Scientist: A loop phenylalanine stands out at this site on human ubiquitin/ISG15-conjugating enzyme E2 L6.

The target sequence is: MMASMRVVKELEDLQKKPPPYLRNLSSDDANVLVWHALLLPDQPPYHLKAFNLRISFPPEYPFKPPMIKFTTKIYHPNVDENGQICLPIISSENWKPCTKTCQVLEALNVLVNRPNIREPLRMDLADLLTQNPELFRKNAEEFTLRFGVDRPS

Our two-helix, 66-residue minibinder starts as: SPARRAAQEAADMEDMRLIFDLIDLQDRLENGPDGGLSPEERRALIREAEIKERELARRMEARRQQ

Folding the sequences together gives this model.
Amino acid sequence: MMASMRVVKELEDLQKKPPPYLRNLSSDDANVLVWHALLLPDQPPYHLKAFNLRISFPPEYPFKPPMIKFTTKIYHPNVDENGQICLPIISSENWKPCTKTCQVLEALNVLVNRPNIREPLRMDLADLLTQNPELFRKNAEEFTLRFGVDRPS
Amino acid sequence: SPARRAAQEAADMEDMRLIFDLIDLQDRLENGPDGGLSPEERRALIREAEIKERELARRMEARRQQ
């Protein structure tokens, strides 16, 4: 009801002027409150591929934040093995209903390009990045090439 | 209860109006019709946004405690 009107408007605005890190943004065929998109990070090693996202808007949106998860596997300290992320802008403590989804997606792109090792979801990967960055980079590159989606032309 | 549901719906509408007003203020500060607000106009819009942001924060805190 209120959520769908705002979500449809936001989708239209983003599709009209998509940011360079986002492709194939569309609503789900069966549910306007679910979006699919392709994230295109620009920092090594994640720049080698692209990553599918699922964005879900709760019925209470914008009083409650959207939820974002990766549906492509990614080797990253801030993304867990189920594709869940911890993104402060959409936490219950920090969410502001006037925040636009484009701002949320920008924050996600920044996080993927610059991992936050101080507050990781995967302590093992954060520790590895700290203690042996070359091994982290090699593992992340191999994982990205294996599981990442081809970048669109 | 009907009275409680009606009060909640009225509060939801008031909150939505406040949210819409804030989005509109932000858009005007970034993308005004001629791209240039006078310094006085800009300051007035910033003050209005600050007041509305504080009010929205209060209402969201109240909503969280329900």

How do they meet?

Colleague: All structures and outcomes here are computed, with no experiment behind them. Target F63 lies against binder D15, M16 and I19 in the first helix, and M60 and R63 in the second. Binder I19, L56 and M60 cover target P97, L22 and I23 meet target C98, and D27 forms a salt bridge with target K100.

Scientist: With that as the reference, what do the binder substitutions L56I and M60W do?

Colleague: They are strongly disfavored by the calculation. Both original side chains rest on target P97, and the variant has no reliable placement. A branched isoleucine or bulky tryptophan may fit poorly there, but their effects cannot be separated.

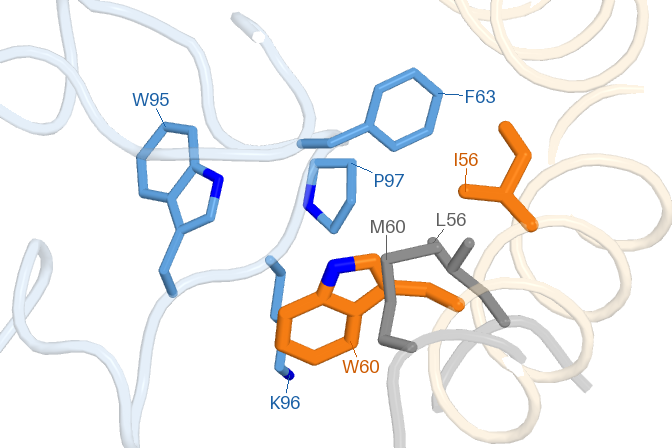
M60W and L56I are shown near target F63, W95, K96 and P97, with old side chains gray, new ones orange and target residues blue. Here and below, any dashes link polar atoms that lie close in one sampled model; the text follows the consensus of the predictions, so the two can differ.

Scientist: What about D15S, with P39D and R64K in the second helix?

Colleague: That gives a better predicted binder, which becomes the reference. S15 still meets target F63, and binder D12 now joins it, while positions 39 and 64 make no lasting contact. Removing a charge beside the aromatic ring plausibly helps, though this round doesn't isolate it.

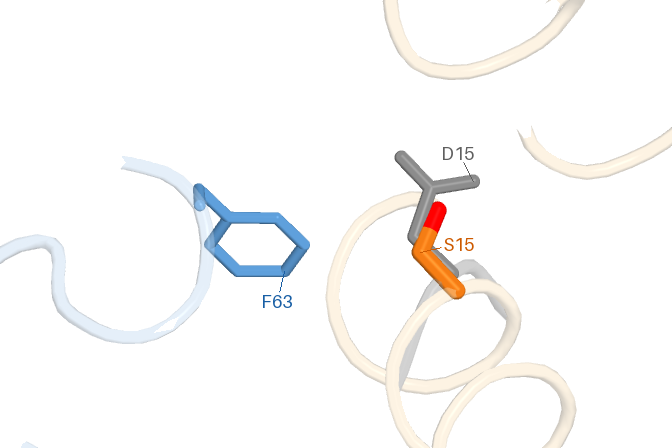
D15S is shown beside target F63.

Scientist: And F20N with Q65R, one in each helix?

Colleague: The calculation favors them, and both are kept. Neither position engages the target consistently before or after, so the contacts leave the gain unexplained.

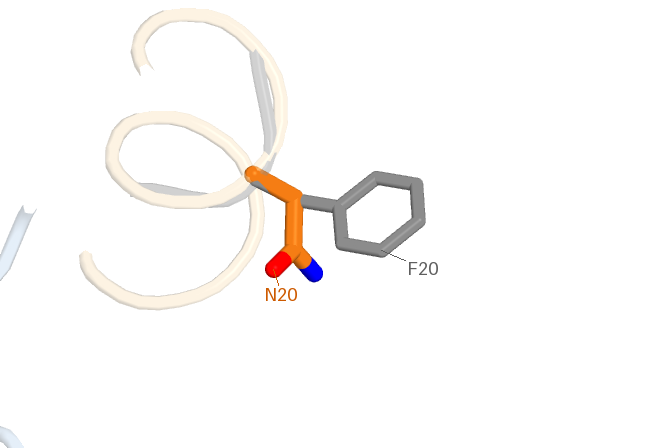
F20N is shown, with no target residue near enough to draw.

Scientist: How do Q26G, R28Q, R47A and E53D fare?

Colleague: About level, so the reference stays. In the second helix, the shorter D53 gains a salt bridge to target K96, while first-helix position 26 loses a faint touch on target C98. Positions 28 and 47 stay off the interface. A new salt bridge does not guarantee an overall gain.

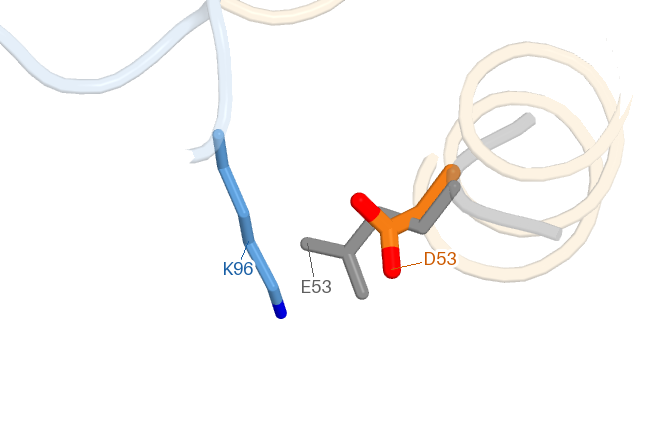
E53D is shown with target K96.

Scientist: What comes of M13A, D39G, R47A and A49R?

Colleague: The prediction hardly moves, and none is kept. Alanine loses M13's light contact with target M2, and the other three positions have no steady partner. Elsewhere, binder I19 gains target P62, but I19 and L22 leave target C98 and L56 leaves target P97.

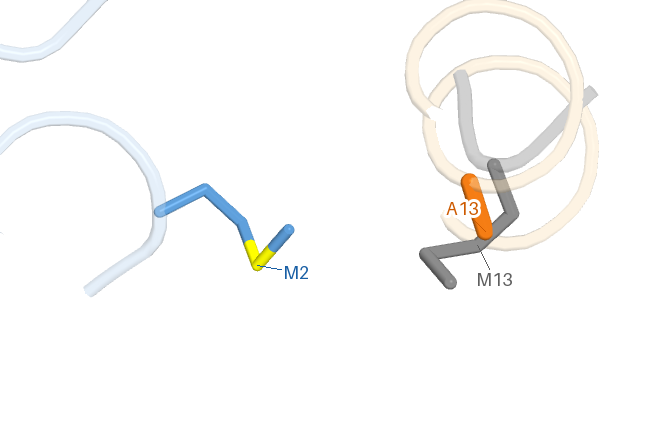
M13A is shown near target M2.

Scientist: Suppose the round combines A6L, I23V, Q26N and L56D?

Colleague: It yields a far poorer predicted binder and is dropped. In the reference, I23 sits on target C98, Q26 grazes it, and L56 covers target P97; now no dependable arrangement emerges. Trimming one nonpolar contact and putting a charge at another could be responsible.

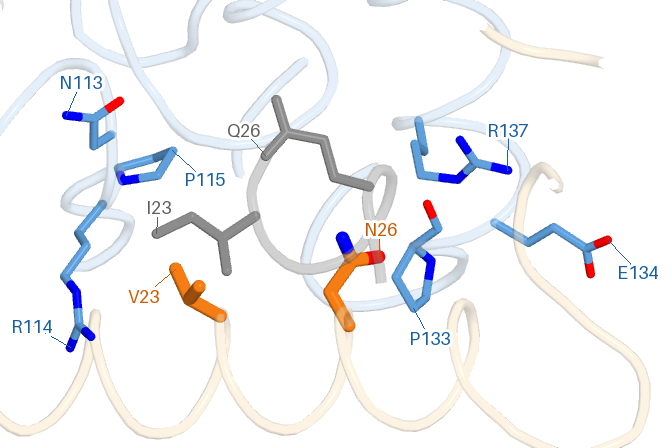
I23V and Q26N are shown near target N113, R114, P115 and E134, with the old binder overlaid on the new pose.

Scientist: What happens with A10K, R17V, N31E and E53D?

Colleague: This set is favored by the calculation and becomes the reference. D53 again pairs with target K96, where E53 had no steady partner. The three first-helix positions stay clear of the target. The charge pairing may help, but it also appeared in a level round, so the accompanying substitutions seem to matter.

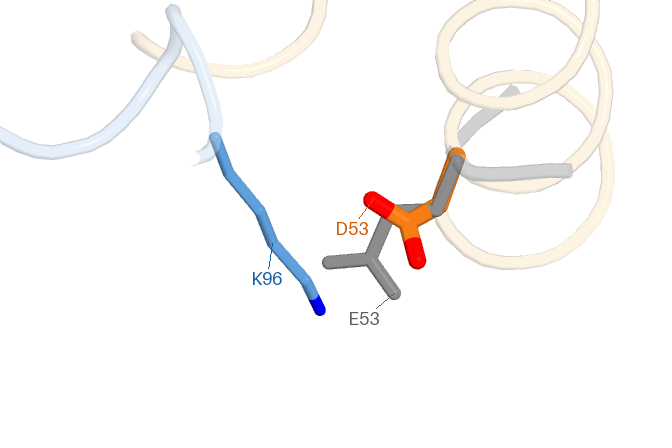
E53D is shown alongside target K96.

Scientist: And D12W, S15M, I23D and L56W?

Colleague: Heavily disfavored by the calculation, so none carries forward. The old residues meet target F63, C98 and P97, whereas the variant's placement is uncertain. Larger side chains might crowd F63 and P97, and aspartate is a poor stand-in for isoleucine against C98.

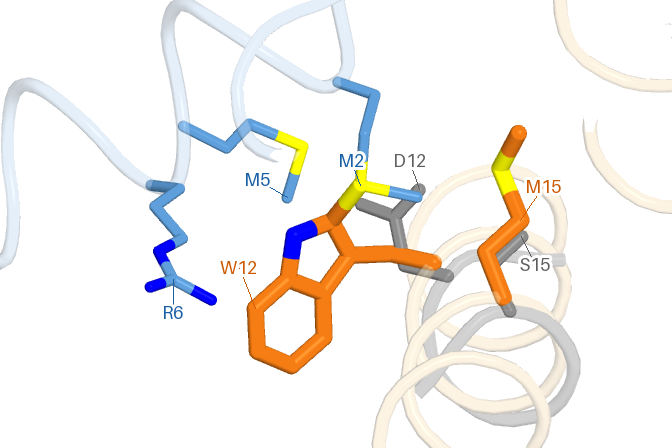
D12W and S15M are shown near target M2, M5 and R6, with the old binder overlaid on the new pose.

Scientist: How about I23Q, D53Y, M60F and R63F?

Colleague: The result is a much poorer predicted binder, and the reference holds. These replace the binder's contacts with target C98, K96, P97 and F63 all at once, and no trustworthy pose remains. Tyrosine cannot keep the salt bridge, and the added rings may be hard to accommodate.

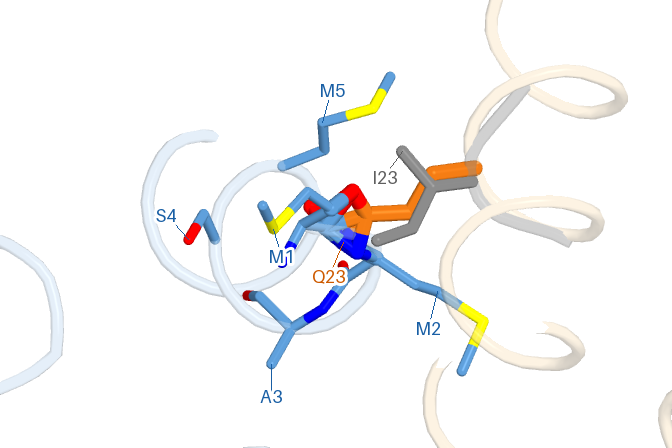
I23Q is shown near target M1 through M5, with the old binder overlaid on the new pose.

Scientist: What do M13A, D39G, I46Q and R47A give?

Colleague: Essentially a tie, so they are left behind. Only M13 reaches the target, brushing its M2, and alanine gives that up. This marginal contact looks dispensable.

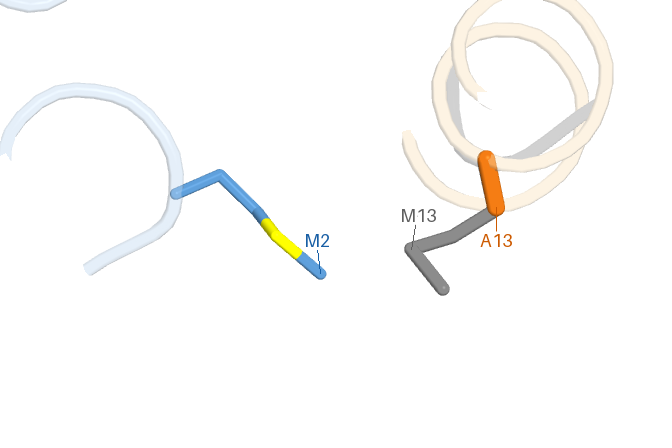
M13A is shown with target M2.

Scientist: Where do P2E, L25I, Q26N and K64R leave us?

Colleague: About where we were, with the same reference. Binder K64 has a hydrogen bond to the backbone of target S92 at this stage, which arginine loses, while N26 just reaches target C98. Positions 2 and 25 have no steady contacts. That hydrogen bond appears inessential.

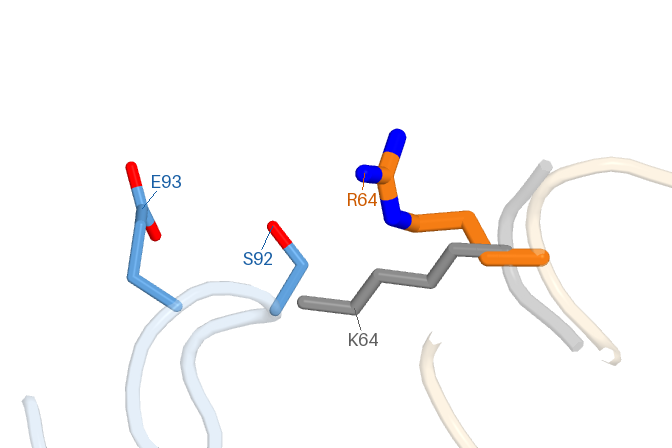
K64R is shown near target S92 and E93.

Scientist: What about M13Y and I23Y, both in the first helix?

Colleague: The calculation disfavors the pair, so it is discarded. Where I23 meets only target C98, Y23 lies against target R6, E10, C98 and K100, hydrogen bonding to R6 and the T99 backbone. Binder M16 and N20 also gain target M1, and I19 gains target P62. However, position 13 loses its touch on target M2, D53 parts from target K96, and L56 from target P97. I infer that the new contacts come at the second helix's expense.

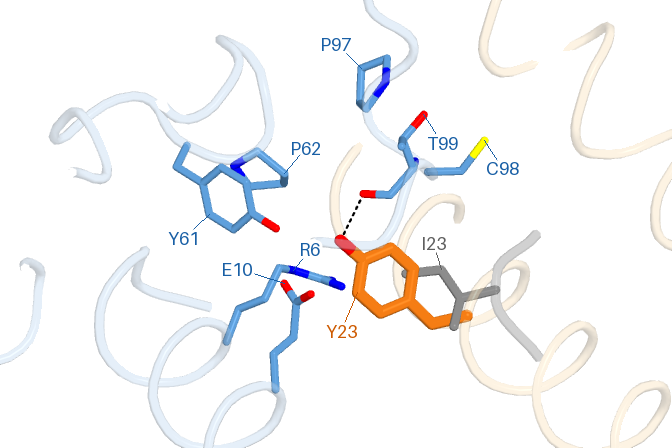
I23Y is shown among target residues including R6, E10, C98 and T99.

Scientist: And L25I, Q26G, P33R and A49Y?

Colleague: They make a slightly better predicted binder, the new reference. In the second helix, Y49 skims target C98, which alanine did not reach. The other three positions lack steady contacts either way. The ring may extend the nonpolar cover, though it cannot take sole credit.

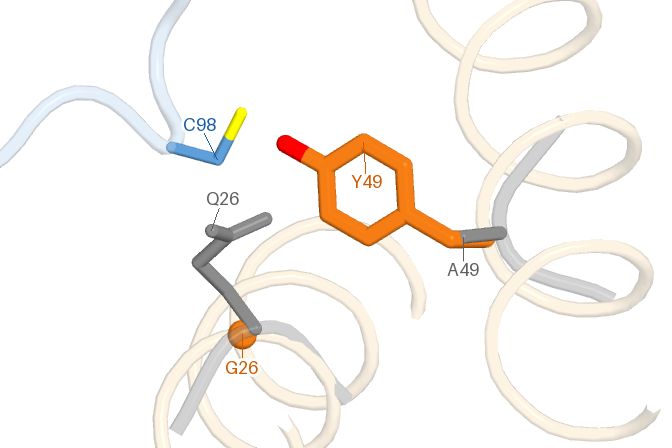
A49Y and Q26G are shown with target C98.

Scientist: What follows from I46Q, E50A, L56D and R59Y, all in the second helix?

Colleague: A poorer predicted binder, which is not adopted. Y59 gains contact with target F63, but D56 only grazes target P97, where leucine was well seated, and binder M16 loses target M2. Positions 46 and 50 remain off the interface. A short, charged side chain probably suits proline's nonpolar ring badly.

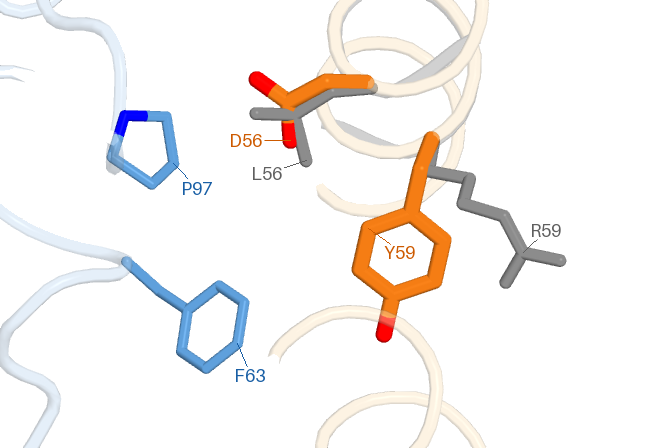
L56D and R59Y are shown with target F63 and P97.

Scientist: Which design comes out best overall?

Colleague: The one carrying D15S, P39D and R64K; F20N and Q65R; A10K, R17V, N31E and E53D; and L25I, Q26G, P33R and A49Y. It is a far better predicted binder than the start, with a confidently modelled interface.

Its sequence is: SPARRAAQEKADMESMVLINDLIDIGDRLEEGRDGGLSDEERRALIREYEIKDRELARRMEARKRQ

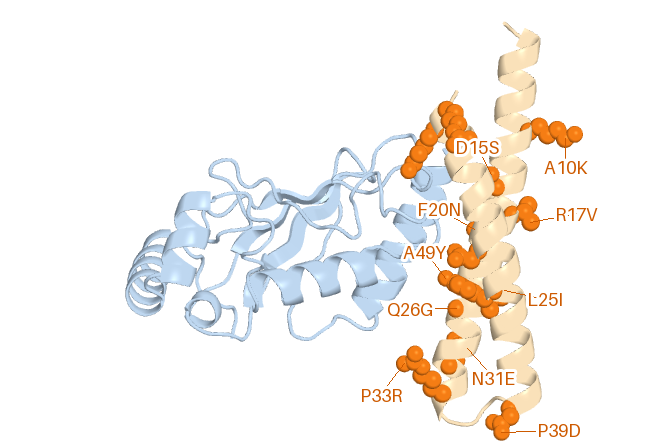
The final complex is shown with the target pale blue, the binder pale orange and side chains that differ from the start as orange spheres.

Scientist: So what does this target want from a binder?

Colleague: The predictions favor aliphatic side chains over the target's F63, P97 and C98 loop patch, supplied by binder M16, I19, L22, I23, L56 and M60. Binder D12, a small neutral S15 and R63 complete the surroundings of target F63. Acidic residues at binder positions 27 and 53 pair with target K100 and K96.

They argue for keeping I23, L56 and M60 in particular, and against putting aromatic bulk at any of them or charge at 23 or 56. Every round altering one of these is disfavored, although always with other substitutions present. Favored designs preserve that core and vary its rim and more distant positions, so avoid trading it away for extra contacts.